Editing a nanobody against a bacterial cupin domain protein

The target was a bacterial protein containing a cupin domain, a fold built around a small beta barrel. The binder was a nanobody of 126 residues, numbered here sequentially along its chain rather than by an antibody scheme. All structures and binding effects described below were predicted by computer, not measured at the bench.

Target sequence: MEARDIIKKLRLKPLEPEGGYFREIFRSEIEIDARQIRPEYDGMRALFTVIYYLITEDTSSAPHRLLSDEIWFFHTGDPVELLIASPQNKTRRIILGEDILDGQKFQAHIPAGWTQSARLFAVKRGFALVSTVVMPGFEEKDFSLVK

Starting nanobody: QVQLQESGGGLVQAGGSLRLSCAASGGTSSIGAMAWFRQAPGKAREFAAGISRKGGITDYEDSVKGRFTISRDNAKNTMYLQMNSLKPEDTAVYYCAAARIDGLNEFYEESEYDYWGKGTQVTVSS

Backbone model:
């Protein structure tokens, strides 16, 4: 199974400007006034959104921030190096993948407002397929590139 | 039962290098992740570097990235910290720590580590 097969089967599209490939697979029909959660929101948001996300050898998740919390769930492929940083620039490194006996994780939480970036780690298959959940649900205005 | 003994500390001029070693003995087959923590004078002990059981994952505190390299030789039951380009701010007691093999691999958390060495002093002079 190669990256191009996954892109075709799951109907993934390039994720710009972040990088990689994605498709939103669920958006909660329940909406909340997200200003009640954080004043930085401008109004209503879906309770959560879920995407498939695919990183390939030639793509990455560029450094960025979201207003919302995000959880990454590893499904298959090469391990993923996820770099996260607090607003005070304290950095952490998480390797998503199947080798949980040597410290890889199936899931990682990225707190709201933290910087995140990701790329393949120890490339063997040339892709990694994950899902991410964003709560409150993703809107483009909640996203900003970092650099 | 597991005992950790640090060595390699000492006095070095700024810009110099030291290599710390942590020798493990007793029940070493039960050891998982290992780490170095350091405690500067008047400060809380903090994570410096960590390494997974097989060495496939390493991570570092931001101020030491690019200057320190953690490694381990499981055949010798020894972990190392190569410290290059040392600064006065690196002055601290350096502690070796080891988790059980069934640990959660939370490198940064002191509570992850079940076994601790007594520490070795590193002093970096200007």
């Amino acid at each position: 199974m190669e990256a191009r097969d996954i892109i075709k089967k799951l109907r993934l599209k390039p994720l710009e400007p972040e990088g990689g490939y994605f498709r939103e697979i669920f958006r909660s029909e329940i909406e909340i006034d997200a200003r009640q959660i954080r004043p930085e929101y401008d109004g209503m948001r879906a309770l959560f959104t879920v995407i498939y996300y695919l990183i390939t050898e030639d793509t990455s998740s560029a450094p960025h921030r979201l207003l919302s919390d995000e959880i990454w769930f590893f499904h298959t492929g090469d391990p993923v190096e996820l770099l996260i940083a607090s607003p005070q620039n304290k950095t952490r490194r998480i390797i998503l993948g199947e080798d949980i006996l040597d410290g890889q994780k199936f899931q990682a939480h990225i707190p709201a407002g933290w910087t995140q970036s990701a790329r393949l780690f120890a490339v063997k298959r040339g892709f990694a397929l994950v899902s991410t959940v964003v709560m409150p649900g993703f809107e483009e205005k909640d996203f900003s590139l970092v650099k | 039962q597991v005992q950790l003994q640090e060595s390699g500390g000492g006095l070095v001029q700024a810009g110099g290098s030291l290599r710390l070693s942590c020798a493990a003995s007793g029940g070493t087959s039960s050891i998982g992740a290992m780490a170095w923590f350091r405690q500067a004078p008047g400060k809380a002990r903090e994570f410096a570097a960590g390494i997974s059981r097989k060495g496939g994952i390493t991570d570092y505190e931001d101020s030491v990235k690019g200057r320190f390299t953690i490694s381990r030789d499981n055949a010798k039951n020894t972990m190392y910290l190569q410290m290059n380009s040392l600064k006065p701010e690196d002055t601290a007691v350096y502690y070796c720590a080891a988790a059980r093999i069934d640990g959660l691999n939370e490198f940064y958390e002191e509570s992850e580590y079940d076994y601790w060495g007594k520490g070795t002093q590193v002093t970096v002079s200007s």

The site on the target comprised a strand running from Asn89 to Ile95, the following loop from Asp99 to Lys105, and Phe121 in another loop. In the starting model, the nanobody's CDR2 surrounded target Asp102 and ran alongside the strand, framework residues Asp62 and Lys65 hydrogen bonded to target Thr91, and CDR3 reached target Arg92, Arg93, Gly103 and Lys105. In each round, a script edited the best design so far, called the incumbent, and the variant was compared with it.

Round 1 combined Arg53Ile in CDR2 with Tyr108Gly in CDR3, and binding was predicted to deteriorate sharply. Arg53 had hydrogen bonded through its backbone to target Asp102, while Tyr108 had rested against target Arg92 and hydrogen bonded to the backbone of target Arg93. The variant could not be placed reliably on the target. Glycine removed the whole tyrosine side chain, a plausible cause, but the two edits could not be separated.

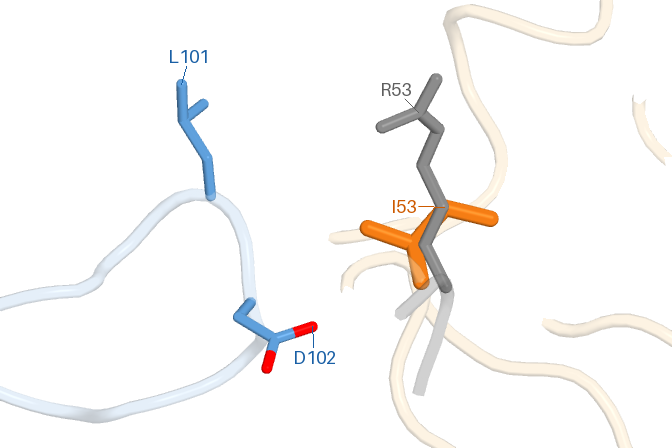
Arg53Ile near target Leu101 and Asp102, with the old side chain gray, the new one orange and target residues blue, as in all close-ups. Only one of the repeated predictions is pictured each time, with dashes for its possible hydrogen bonds; some don't hold up in repeat predictions, and the text doesn't count them.

Round 2 made Ile57Thr in CDR2, and the mutant was expected to bind far less avidly than the incumbent. Ile57 had nestled against target Ile95, Gly103 and Gln104, and with threonine no dependable binding geometry emerged. Threonine is also beta-branched but is smaller and polar, which suggested that this patch needed hydrophobic bulk.

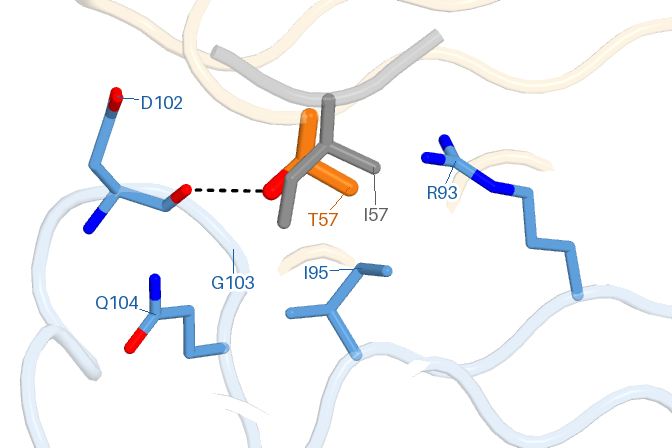
Ile57Thr with target Arg93, Ile95, Asp102, Gly103 and Gln104.

Round 3 paired Thr58Ser in CDR2 with Asn105Asp in CDR3, and in simulations the variant bound far more favorably than the incumbent. The contacts at both positions were unchanged: Ser58 kept a backbone hydrogen bond to target Arg93, and binder Asp105 still lay against target Gly103 with its backbone bonded to target Lys105. Elsewhere, binder Glu109 gained a salt bridge to target Arg92. An added negative charge near the target's lysine may have helped, though this round could not apportion the credit. Both edits were carried forward.

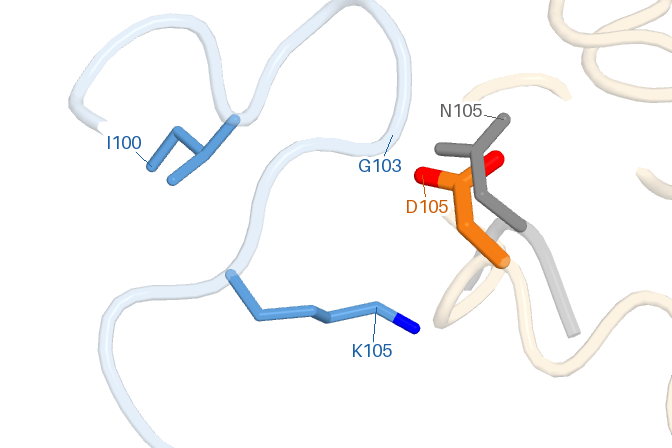
Asn105Asp with target Ile100, Gly103 and Lys105.

Round 4 tried Ile57Thr on the new incumbent, and predicted binding deteriorated. Threonine still touched target Ile95 but no longer reached target Gly103 or Gln104. Binder Asp105 gained a hydrogen bond to the backbone of target Gly103, but salt bridges from binder Lys54 to target Asp99 and from binder Glu109 to target Arg92 disappeared. The shorter side chain apparently filled the space between strand and loop less well, so isoleucine stayed.

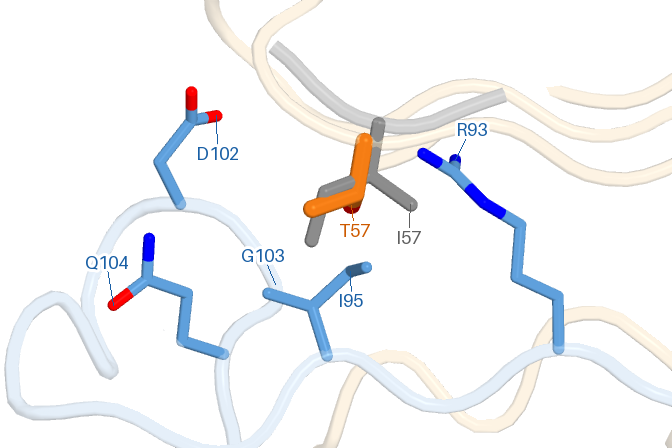
Ile57Thr beside target Arg93, Ile95, Asp102, Gly103 and Gln104.

Round 5 introduced Ser52Lys in CDR2, and the mutant was expected to bind much less avidly. Ser52 had sat against target Asp102 and hydrogen bonded to it, whereas the lysine variant had no trustworthy placement. Lysine complements aspartate in charge, but it was probably too long for a spot where the loop wrapped closely around the carboxylate.

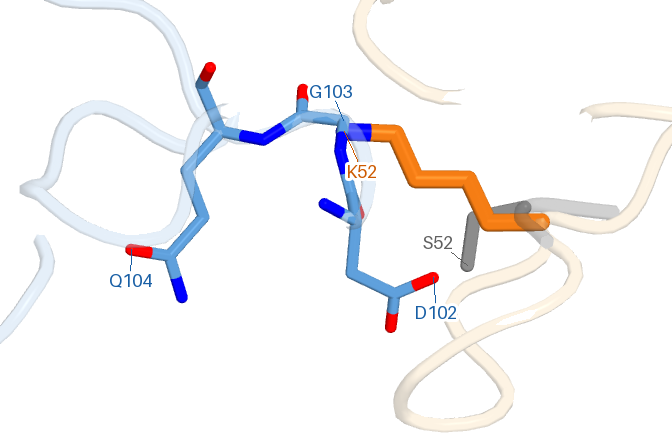
Ser52Lys, laid onto the earlier design's pose, with target Asp102, Gly103 and Gln104.

Round 6 joined Gly55Tyr in CDR2 to Tyr108Trp, and the modelled variant bound far less favorably. Gly55 had only grazed target Asp102, and Tyr108 had engaged target Arg92 and Arg93. The new complex was too uncertain to interpret. Either edit could have been responsible, since glycine often permits turn geometry that other residues resist, and tryptophan is bulkier than tyrosine and lacks its hydroxyl.

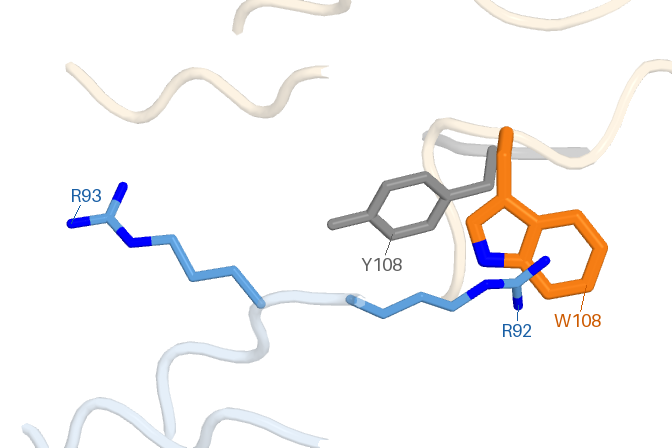
Tyr108Trp, laid onto the earlier design's pose, with target Arg92 and Arg93.

Round 7 made Ser52Asn, and binding was predicted to deteriorate greatly. Asparagine could in principle have replaced serine's hydrogen bond to target Asp102, yet no reliable complex was obtained. Together with the lysine result, this suggested that position 52 needed a small side chain as well as a hydrogen bond donor.

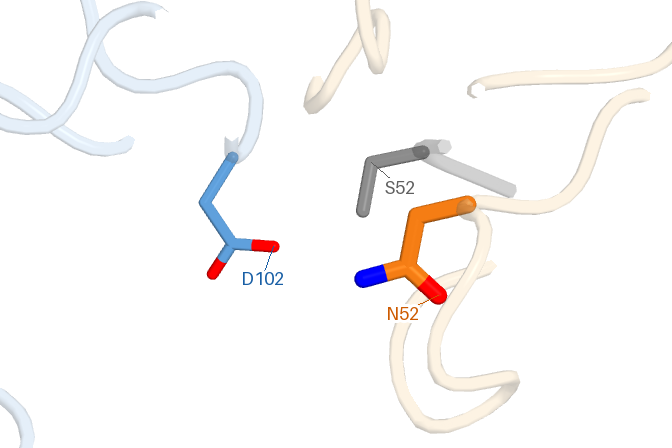
Ser52Asn with target Asp102.

Round 8 made Asp59Phe in CDR2, and the mutant was expected to bind far more avidly than the incumbent. Asp59 had touched target Arg93 and hydrogen bonded to its backbone, and phenylalanine kept the contact without the bond. Binder Ile57 traded target Gln104 for target Phe121, and binder Phe107 settled against target Gly103. An aromatic ring can lie along an arginine side chain and avoids the cost of stripping water from a carboxylate, which may have outweighed the lost bond. Phe59 was carried forward.

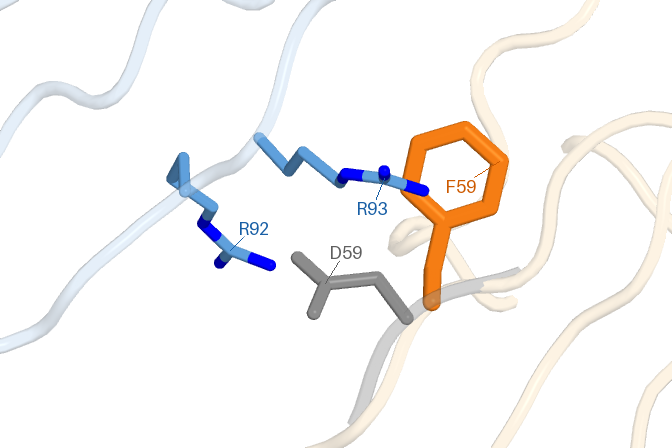
Asp59Phe with target Arg92 and Arg93.

Round 9 tested Tyr108Gln alone, and in simulations the variant bound much less favorably. Tyrosine's packing against target Arg92 and its bond to the Arg93 backbone gave way to glancing contact with target Thr91, Arg92 and Arg93. Binder Asp62 also lost its packing and backbone bond to target Thr91, and binder Ile57 left target Phe121. The rigid ring thus seemed to steady this end of the interface in a way that a flexible amide could not.

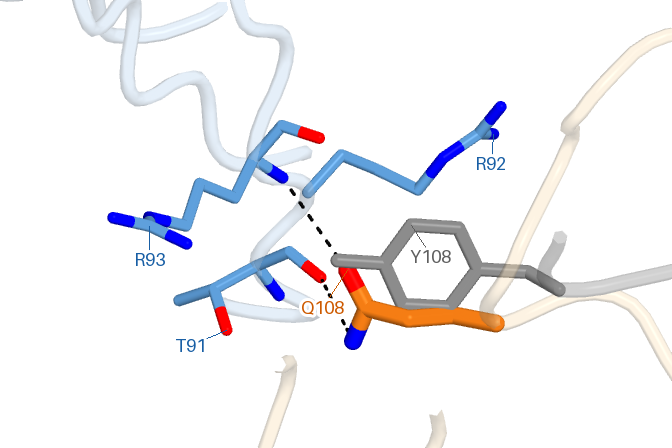
Tyr108Gln with target Thr91, Arg92 and Arg93.

Round 10 combined Ser52Ile with Tyr108Phe, and predicted binding deteriorated severely. Each edit removed a hydroxyl from a residue that had hydrogen bonded to the target, Ser52 to Asp102 and Tyr108 to the Arg93 backbone. The variant found no convincing position. The earlier results at position 52 made isoleucine a likely contributor, but neither edit was isolated.

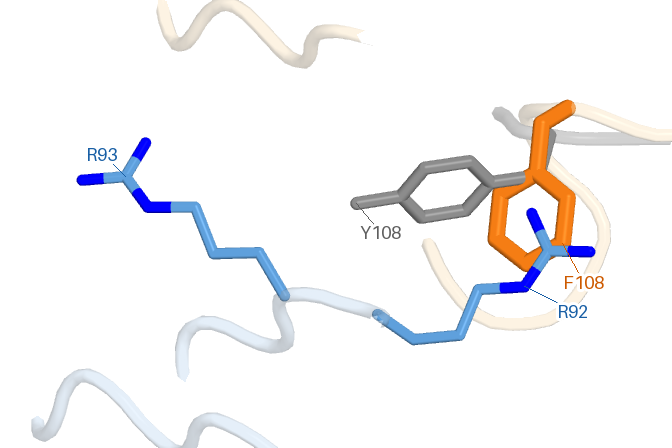
Tyr108Phe, laid onto the earlier design's pose, with target Arg92 and Arg93.

Round 11 paired Arg53Asn with Tyr108Gln, and the mutant was expected to bind far less avidly. Asn53 preserved the backbone hydrogen bond to target Asp102, and binder Lys54 gained contact with target Leu101. Gln108 again merely brushed the target strand, and binder Asp62 lost its hold on target Thr91. Since Tyr108Gln alone had produced a large decline, it was probably enough to explain this one.

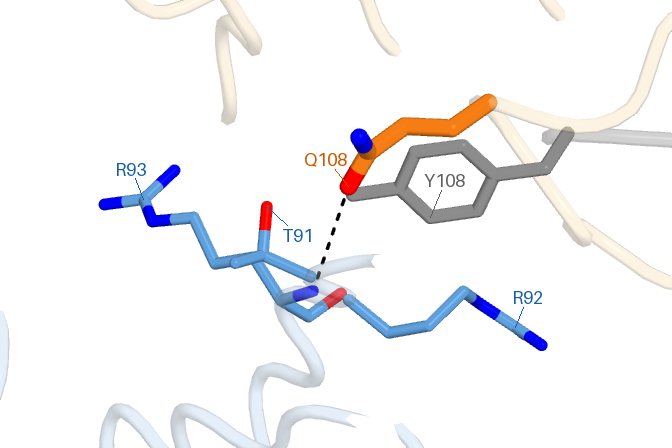
Tyr108Gln beside target Thr91, Arg92 and Arg93.

Round 12 brought together Phe59Tyr and Leu104Tyr, the latter in CDR3, and the modelled variant bound less favorably than the incumbent. Tyr59 lay against target Arg93 as phenylalanine had. Binder Tyr104, however, lost leucine's backbone hydrogen bond to target Lys105 and only skimmed that residue. The larger side chain may have shifted the loop, although a cost from the new hydroxyl at position 59 could not be excluded.

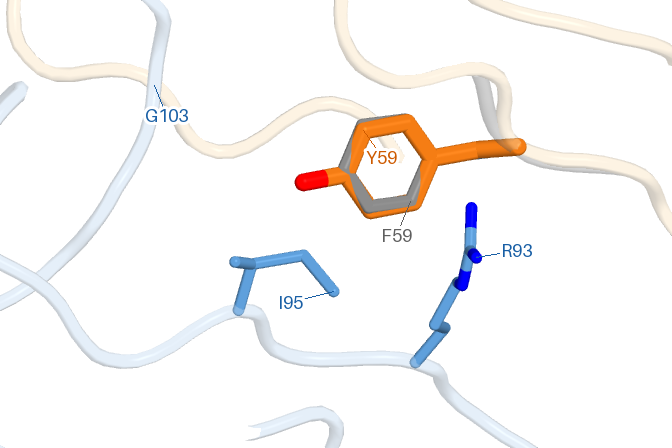
Phe59Tyr with target Arg93, Ile95 and Gly103.

Round 13 made Glu109Asp in CDR3, and predicted binding remained comparable. In this incumbent, Glu109 had only fleeting contact with target Arg92, and the shorter aspartate made no lasting contact at all. There was apparently little to lose, and the incumbent was retained.

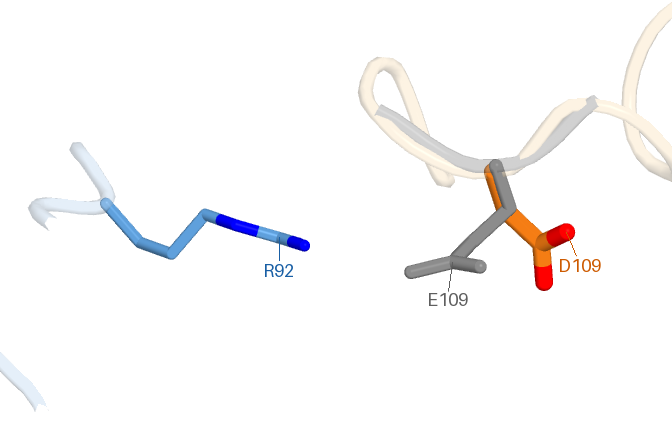
Glu109Asp with target Arg92.

Round 14 combined Gly56His in CDR2 with Tyr108Phe, and the mutant was expected to bind less avidly. His56 hydrogen bonded to target Asp102 in place of glycine's backbone bond. Phe108 still rested on target Arg92 but could not bond to the Arg93 backbone. Binder Asp105 gained a hydrogen bond to the backbone of target Gly103, while binder Ile57 lost contact with that glycine. The missing tyrosine hydroxyl was a reasonable explanation, though histidine may have shared the cost.

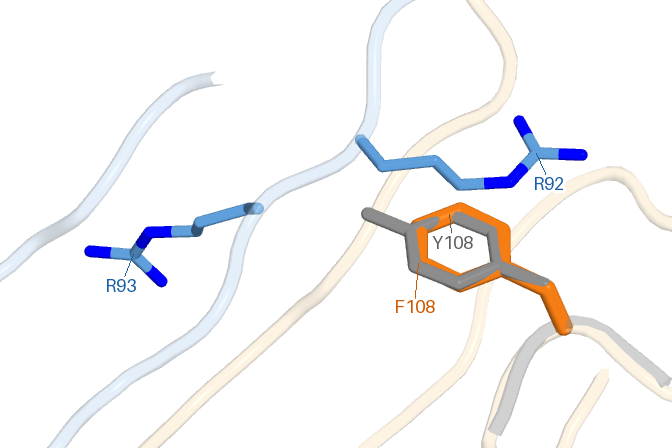
Tyr108Phe with target Arg92 and Arg93.

Round 15 made Leu104Gln, and in simulations the variant bound about as favorably as the incumbent. The backbone hydrogen bond to target Lys105 survived, consistent with a position that worked mainly through its main chain. Binder Ile57 lost contact with target Phe121 at no evident cost. The edit was not adopted.

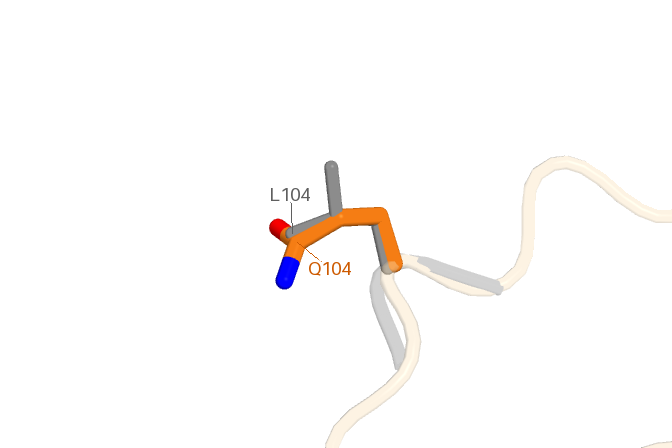
Leu104Gln, with no target residue close enough to be drawn.

Round 16 restored the original threonine with Ser58Thr, and computed binding remained comparable. Both residues made the same backbone hydrogen bond to target Arg93, and binder Ile57 again left target Phe121. This indifference suggested that Asn105Asp had supplied most of the gain in round 3, although the comparison was now made with Phe59 present. Serine stayed.

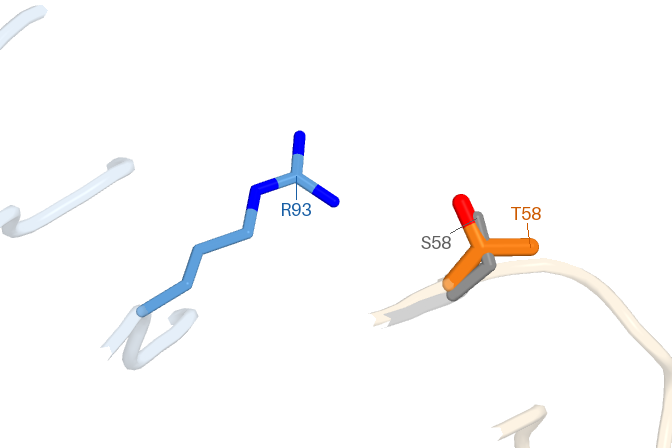
Ser58Thr with target Arg93.

Round 17 made Gly56Thr, and the mutant was expected to bind much as the incumbent did. Threonine hydrogen bonded to target Asp102, apparently making up for glycine's backbone bond, while the contact between binder Ile57 and target Phe121 lapsed. Position 56 therefore seemed to have room for a small polar side chain, but glycine was kept.

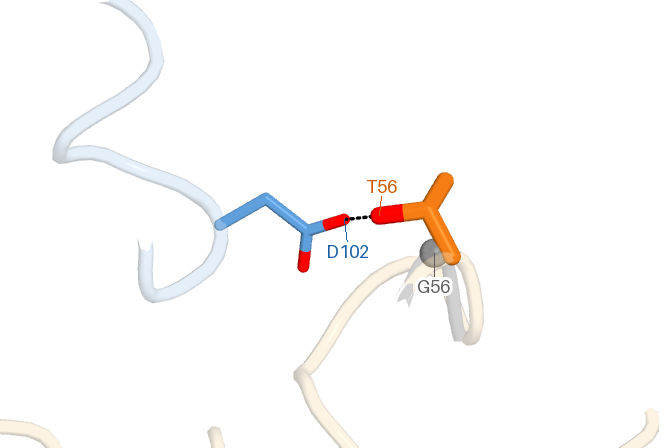
Gly56Thr with target Asp102.

Round 18 paired Ile57Lys with Leu104Tyr, and the modelled variant bound far less favorably. Ile57 had lain against target Ile95, Gly103 and Phe121, and Leu104 had bonded through its backbone to target Lys105. The variant could not be positioned with any certainty. A charge in that largely nonpolar patch was probably costly, but Tyr104 had also accompanied a decline before, so the cause remained unresolved.

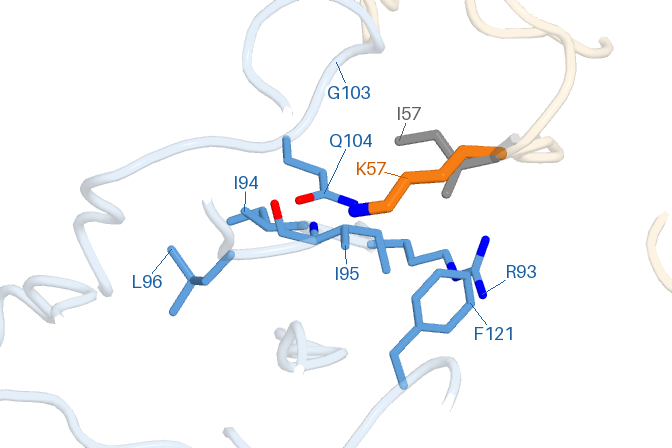
Ile57Lys, laid onto the earlier design's pose, with target residues including Ile95, Gly103, Gln104 and Phe121.

The best design overall was the incumbent established in round 8, carrying Thr58Ser, Asp59Phe and Asn105Asp. It was predicted to bind far better than the starting nanobody, and its interface was modelled with confidence.

Final nanobody: QVQLQESGGGLVQAGGSLRLSCAASGGTSSIGAMAWFRQAPGKAREFAAGISRKGGISFYEDSVKGRFTISRDNAKNTMYLQMNSLKPEDTAVYYCAAARIDGLDEFYEESEYDYWGKGTQVTVSS

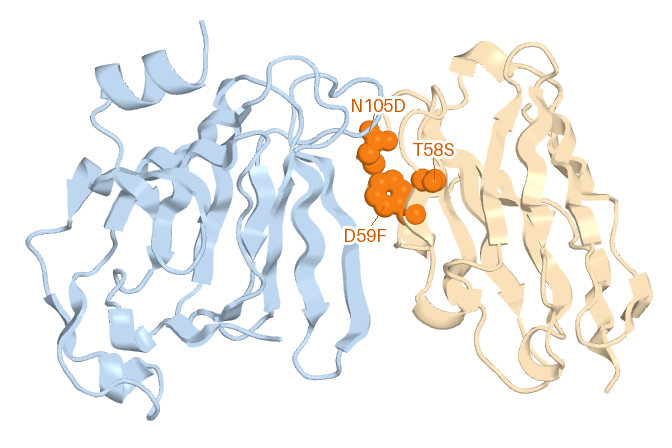
The whole final complex, with the target pale blue, the binder pale orange and the side chains that differ from the start as orange spheres.

For this target, the predictions favored a close-fitting CDR2 loop around target Asp102, with a small serine at binder position 52 and backbone hydrogen bonds from its neighbors. They favored hydrophobic isoleucine at 57 against target Ile95 and Gly103, phenylalanine over aspartate at 59 against target Arg93, and tyrosine at 108, whose ring lay on target Arg92 while its hydroxyl apparently reached the strand's backbone. Aspartate at 105, beside target Lys105, was probably beneficial. Binder Asp62 and Lys65 at target Thr91, and binder Glu106 with its salt bridge to target Lys105, completed the interface but were never edited.

The modelled interface tolerated threonine at binder positions 56 and 58, glutamine at 104 and aspartate at 109. The predictions argued against larger side chains at 52, polar ones at 57 and glutamine at 108. Less certainly, because the evidence came from paired edits, they also argued against other replacements for Tyr108 and against tyrosine at 104.